Mutational analysis of a minibinder against cytochrome c oxidase assembly factor 6

The target was cytochrome c oxidase assembly factor 6.

Target sequence: MINFLFVFGAVMTAPNSAERKACWDARDHLWKCLDDNDDNVASCQRFQSEFEAKCPAQWVKYFTKRRDFLKYKEKMQTEGFAPAEGPQGAS

Starting minibinder sequence: PSPELEAILKRILGVAEFQAMQIVDGIERGEDPDSPEVRAALERVIRETDSPDLAKILSSFLQ

Predicted starting complex, target first:
């Protein structure tokens, strides 16, 4: 007999409102630290660990891509279009 | 954003991820995820995406 309650209890597929706030707050703390430290994750390891602990893994991947996207967008809007620098986003 | 910048971003992210980021960005700014417009947009991207991870992220707002 497969225990479906054990499977559901072990997997958080959708955070509730309080868990979402905790995840997004941890994200904001990490992003602030990275902004202050030129994207040096080693200097921000405590915040990185908290972010990974508070957020489901798919949200960690999503917010990492979103930060790259926002950095690239900001660069294109403030510095003008510079194809040589590309979409990776300079820190 | 310009059409050129939007095309570049869609190429990097994929069209479905780009659309998802726009929807989530709106919710983050205060759009109601329970509104019919936002729910329809979420359901459309979930239906169109080939990514299980993306579908899971977007479905979390429909729960």
């Amino acid at each position: 007999m497969i225990n479906f309650l054990f499977v559901f209890g072990a997997v958080m597929t959708a955070p509730n409102s309080a868990e979402r706030k905790a995840c997004w707050d941890a994200r904001d703390h990490l992003w602030k630290c990275l902004d202050d430290n030129d994207d040096n994750v080693a200097s921000c390891q405590r915040f990185q660990s908290e972010f990974e602990a508070k957020c489901p893994a798919q949200w960690v991947k999503y917010f990492t891509k979103r930060r790259d996207f926002l950095k690239y967008k900001e660069k294109m809007q403030t510095e003008g279009f510079a194809p040589a620098e590309g979409p990776q986003g300079a820190s | 954003p310009s059409p050129e910048l939007e095309a570049i971003l869609k190429r990097i992210l994929g069209v479905a991820e780009f659309q998802a980021m726009q929807i989530v960005d709106g919710i983050e700014r205060g759009e109601d995820p329970d509104s019919p417009e936002v729910r329809a947009a979420l359901e459309r991207v979930i239906r169109e995406t080939d990514s299980p991870d993306l579908a899971k992220i977007l479905s979390s707002f429909l729960q």

All structures were computer models, and all effects on binding were predicted from them rather than measured.

Round 1. The starting design, which served as the first lead, received E17Q and M21I in helix 2 and S60W in helix 4. It could not be placed reliably on the target, so its contacts were unknown. For predicted binding, the combination was detrimental. Removing a charge, branching a flexible side chain and adding a large ring left the placement uncertain, and no single mutation could be blamed.

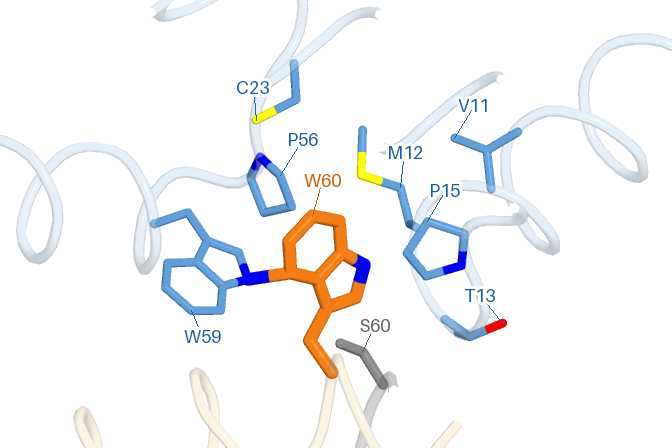
S60W near target Met12, Pro15 and Trp59, with the old side chain gray, the new one orange and target residues blue, as in all close-ups. Here and below, any dashes link polar atoms that lie close in one sampled model; the discussion ignores those that don't recur across predictions.

Round 2. L9W in helix 1 and A20W in helix 2 replaced two aliphatic binder residues, neither with an assigned partner, with tryptophan. Predicted affinity for the target worsened. No dependable binding mode emerged to show whether either ring crowded the interface or the binder's own helices.

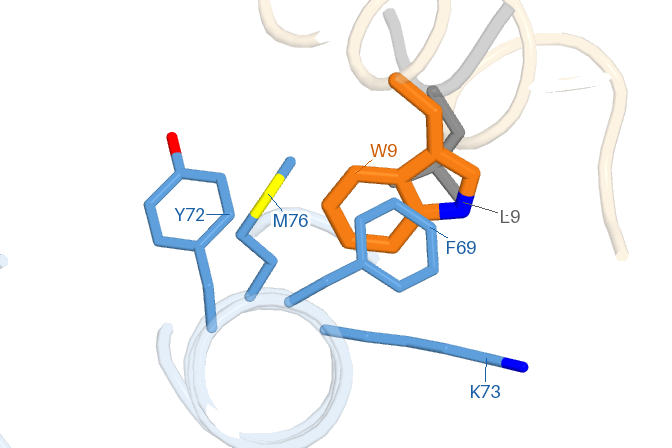
L9W with target Phe69, Tyr72, Lys73 and Met76.

Round 3. I8V shortened binder Ile8, a helix 1 residue of unknown contacts, by one carbon. Modelled target engagement was reduced relative to the current lead. The complex remained poorly defined and offered no structural explanation.

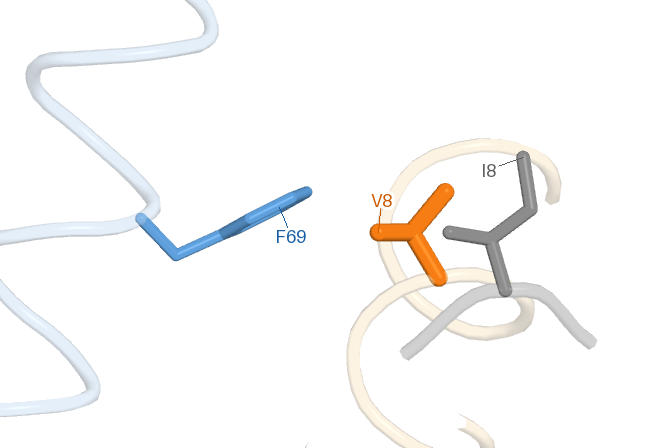
I8V in superposed models, with target Phe69.

Round 4. E28Q neutralized an acid in helix 2, and L42A trimmed a hydrophobic side chain in helix 3; neither original residue had established contacts. The variant was predicted to bind less strongly. Its position on the target was unresolved, and the loss of charge could not be separated from the loss of bulk.

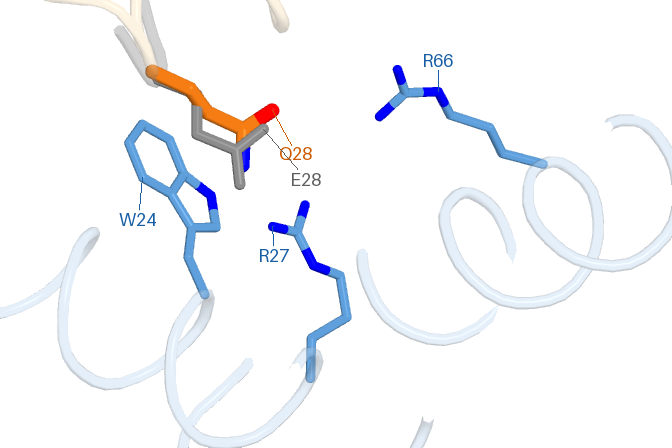
E28Q in superposed models, with target Trp24, Arg27 and Arg66.

Round 5. I8V was paired with the charge reversal E28K, again at positions with no known partners. The predicted outcome was worse than for the current lead. No reliable contacts appeared, and because I8V had been unfavorable alone, the effect of the lysine remained open.

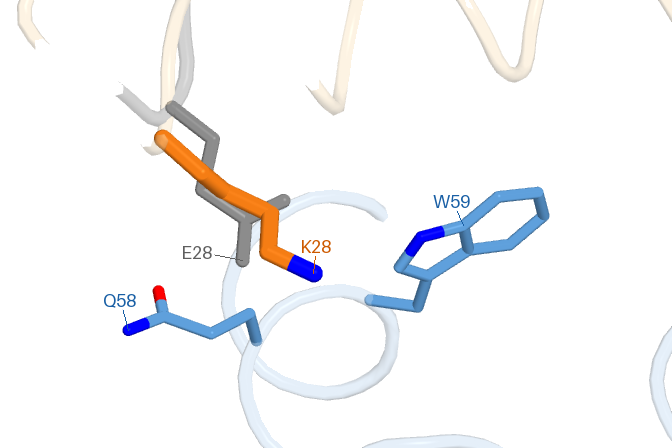
E28K in superposed models, with target Gln58 and Trp59.

Round 6. F18L removed an aromatic ring from helix 2, while D53E lengthened an acid and S60Y added a ring in helix 4. What the original residues touched was undetermined. In this variant, predicted recognition of the target was poorer. The models settled on no clear arrangement from which to infer a cause.

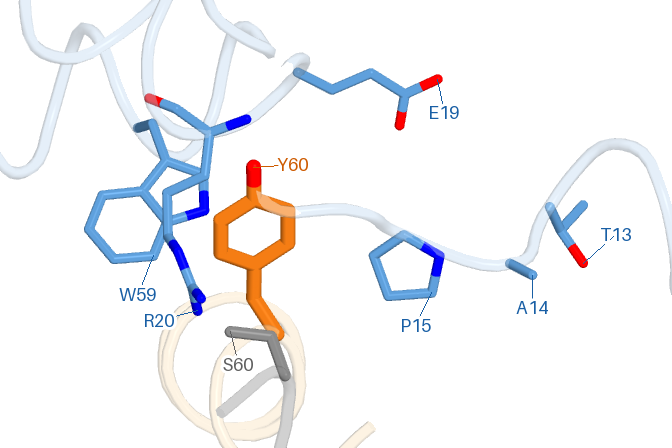
S60Y with target Ala14, Pro15, Arg20 and Trp59.

Round 7. L9N and F61D made two hydrophobic binder positions polar, and F18W enlarged an aromatic one; none had defined contacts. The set was detrimental to predicted binding. Placement stayed uncertain, so the loss of nonpolar surface from helices 1 and 4 was only a possible explanation.

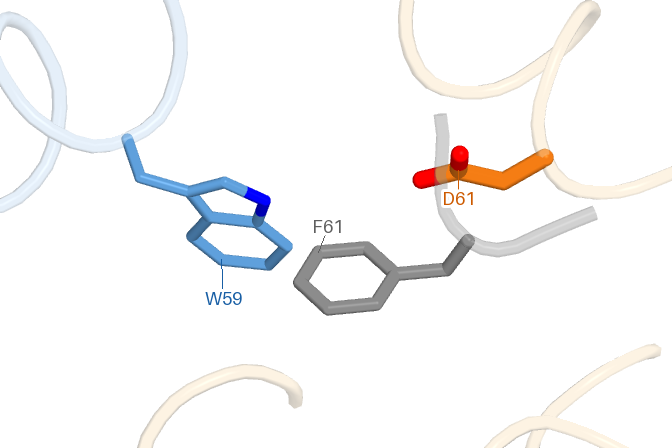
F61D in superposed models, with target Trp59.

Round 8. I8W and D53W put tryptophans in helices 1 and 4, replacing an aliphatic and an acidic residue whose partners were unknown. Computed affinity worsened. As in round 2, adding two large rings did not yield a well-defined complex.

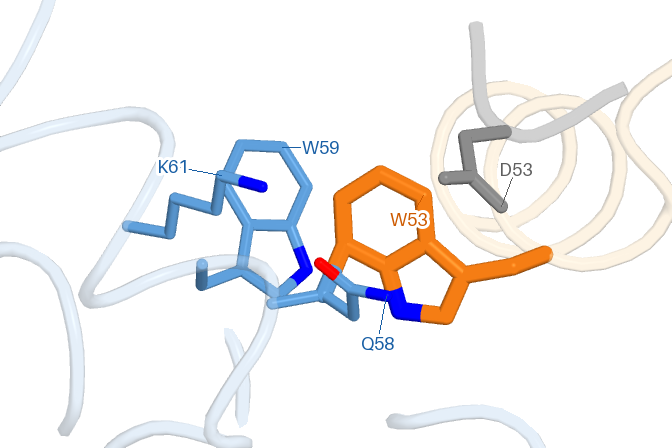
D53W with target Gln58, Trp59 and Lys61.

Round 9. L5Q exchanged a leucine early in helix 1, with no assigned contacts, for a polar amide. Predicted engagement was comparable to that of the current lead, and the starting design was retained. With neither design reliably positioned, the tie said little about what this site preferred.

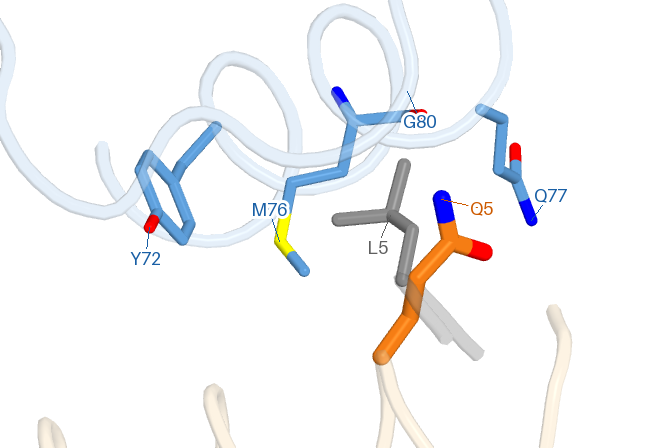
L5Q with target Tyr72, Met76, Gln77 and Gly80.

Round 10. F18Y added a hydroxyl in helix 2, and I57V shortened a side chain in helix 4; the contacts of both original residues were unresolved. The variant was expected to bind more strongly and became the current lead. It adopted a defined pose, with binder Tyr18 against target Phe69 and binder Val57 against target Gln58, Trp59 and Tyr62. Both residues thus met aromatic surfaces that plausibly suited a ring and a compact hydrophobic group, although this round alone could not divide the credit.

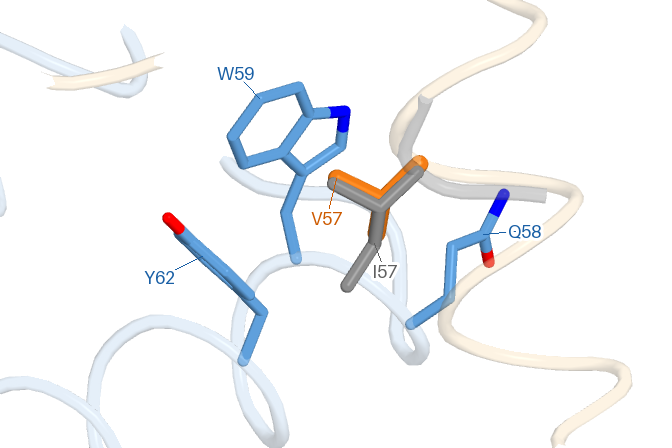
I57V in superposed models, with target Gln58, Trp59 and Tyr62.

Round 11. G30S added a side chain to binder Gly30, a loop residue whose backbone formed a hydrogen bond with target Thr13. The prediction was far worse than for the current lead. The variant could no longer be placed with confidence. Glycine allows backbone angles that other residues disfavor, so serine may have distorted the loop following helix 2.

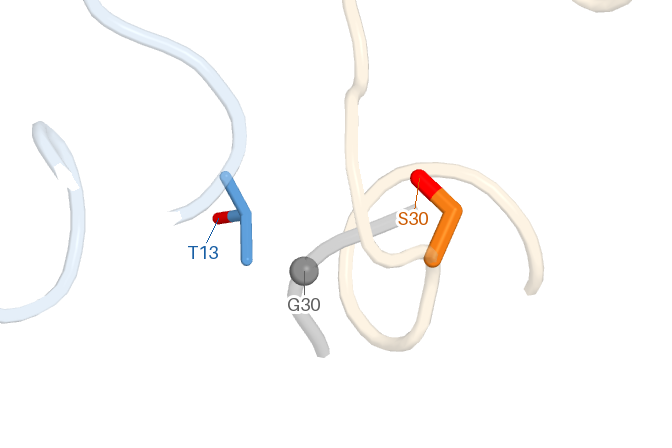
G30S in superposed models, with target Thr13.

Round 12. G30D and V57E introduced two acids. Binder Gly30 had made the backbone hydrogen bond to target Thr13, and binder Val57 had rested against target Gln58, Trp59 and Tyr62. Predicted recognition was far poorer, and the defined pose disappeared. Losing the glycine might have sufficed, given round 11, but a carboxylate in a largely aromatic site was also likely to be costly.

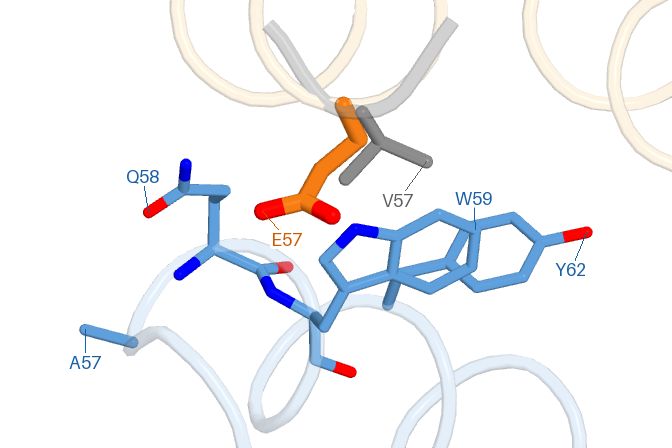
V57E in superposed models, with target Ala57, Gln58, Trp59 and Tyr62.

Round 13. V57I restored the original isoleucine where binder Val57 contacted target Gln58, Trp59 and Tyr62. For modelled binding, the mutation was detrimental, and valine was kept. Ile57 touched the same residues and binder Ser60 gained a contact with target Ala14, but binder Leu5 and Lys56 lost theirs with target Gln77 and Gln58, respectively. The extra carbon probably shifted how the binder sat. Since this variant differed from the start only by F18Y, the tyrosine appeared sufficient for a defined pose, with valine adding a benefit of its own.

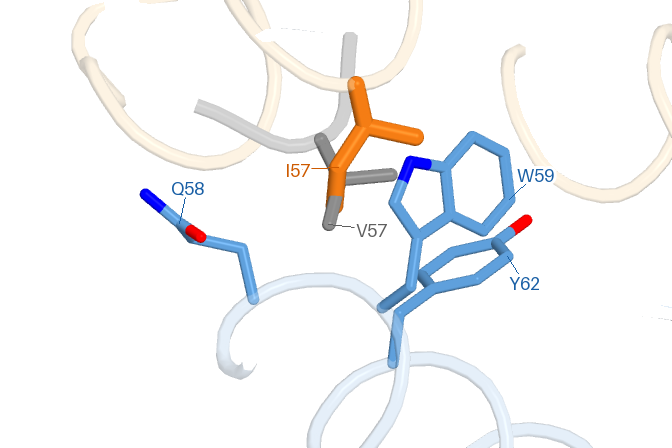
V57I with target Gln58, Trp59 and Tyr62.

Round 14. D25E lengthened binder Asp25 in helix 2, which formed a salt bridge with target Arg66. Predicted affinity improved greatly, and the mutation was carried forward. Glu25 kept the salt bridge and also lay against Arg66, while binder Val24 gained a contact with target Trp59. Because the charge was unchanged, the likely cause was reach: an extra methylene may have let the ion pair form while helix 2 settled more favorably on the target.

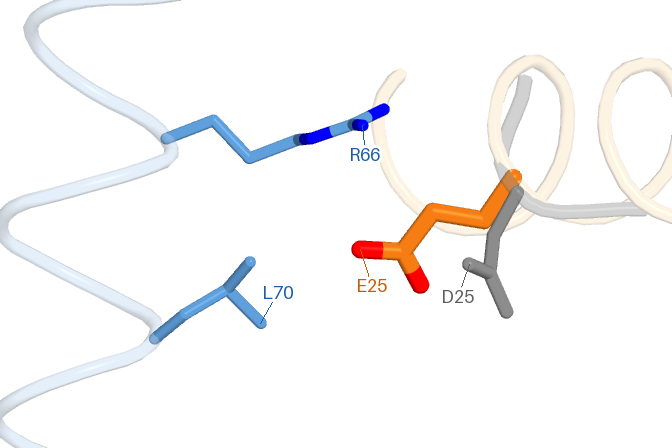
D25E with target Arg66 and Leu70.

Round 15. I8E and I12A in helix 1 were combined with K56V in helix 4. Binder Ile8 had no persistent target contact, Ile12 touched target Tyr72, and Lys56 touched target Gln58. The predicted outcome was better, and all three mutations entered the current lead. Glu8 formed a hydrogen bond with target Tyr72 and contacted target Phe81, while the smaller Ala12 and Val56 kept their predecessors' partners. A carboxylate is a good acceptor for a tyrosine hydroxyl, making the new bond a plausible contributor, but no variant isolated it.

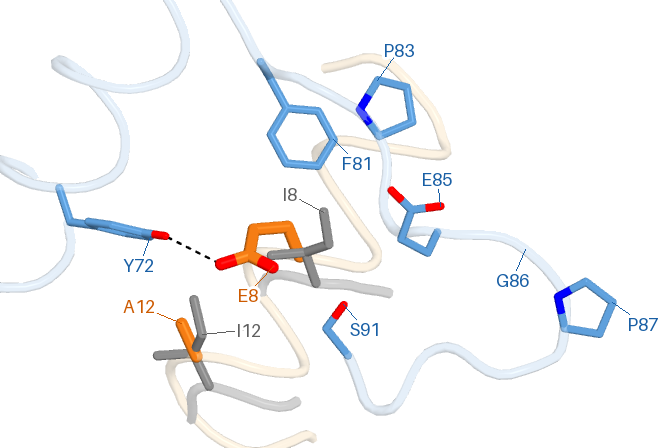
I8E and I12A with target Tyr72, Phe81 and Pro83.

Round 16. E17Q, D53E and F61W were made together. Binder Glu17 had lain against target Lys65, Asp53 had contacted target Gln58 and formed a salt bridge with target Lys61, and Phe61 had met target Arg20, Trp24 and Trp59. Modelled recognition was far poorer. Gln17 only grazed target Tyr62 and Lys65, and Glu53 lost the salt bridge, keeping just a marginal contact with Lys61. Trp61 retained its partners, binder Ile27 gained a contact with target Trp24, and binder Ser60 gained a hydrogen bond to target Trp59. Weaker interactions with the two lysines may have outweighed these gains, though a cost from the larger ring could not be excluded.

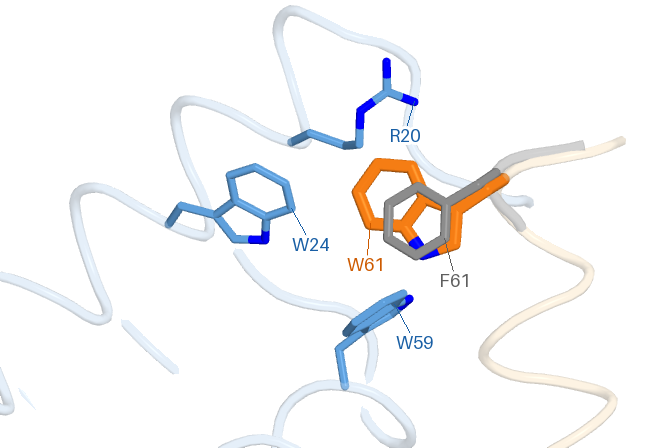
F61W in superposed models, with target Arg20, Trp24 and Trp59.

Round 17. E28R reversed the charge of binder Glu28, which rested against target Trp24 and formed salt bridges with target Arg27 and Arg66. The mutation was highly detrimental to predicted binding and was not kept. No reliable pose remained, probably because an arginine facing two target arginines replaced attraction with repulsion.

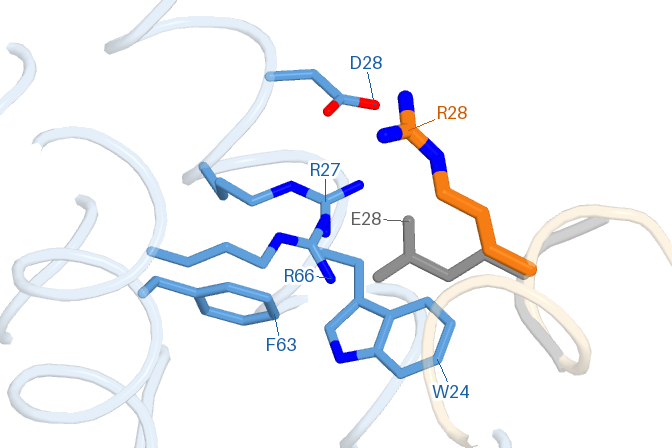
E28R in superposed models, with target Trp24, Arg27 and Arg66.

The best design overall came from round 15 and carried I8E, I12A, F18Y, D25E, K56V and I57V. It had a confidently modelled interface and was predicted to bind far better than the starting design.

Final sequence: PSPELEAELKRALGVAEYQAMQIVEGIERGEDPDSPEVRAALERVIRETDSPDLAVVLSSFLQ

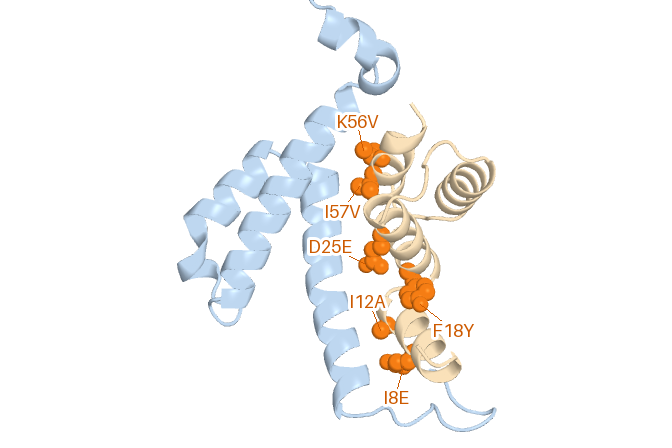
The whole final complex, with the target pale blue, the binder pale orange and the side chains that differ from the start as orange spheres.

The predictions favored a binder that met this target's basic residues with acids and its aromatic residues with closely fitted nonpolar groups. On binder helix 2, the clearest preferences were for glutamate over aspartate at position 25, facing target Arg66, and for keeping Glu28 beside target Arg27 and Arg66. Binder Glu17 and Asp53 met target Lys65 and Lys61, although they were changed only in combinations.

The favored nonpolar surface included a small branched valine at binder position 57 against target Trp59 and Tyr62, and a tyrosine at position 18 against target Phe69. Binder Met21, Val24 and Leu54 also covered target Tyr62, and binder Phe61 lay against target Arg20, Trp24 and Trp59. On helix 1, Leu5, Leu9, Ala12 and Leu13 followed the target surface from Lys65 to Phe81, with Glu8 supplying a hydrogen bond to Tyr72. Apart from positions 18 and 57, these assignments rested mainly on modelled contacts.

The predictions disfavored a positive charge at binder position 28, replacement of the loop residue Gly30, and extra bulk or possibly charge at position 57. Every combination that introduced tryptophan also fared worse. The large gain traceable to one mutation came from adding a single methylene to an acid that already had a suitable partner.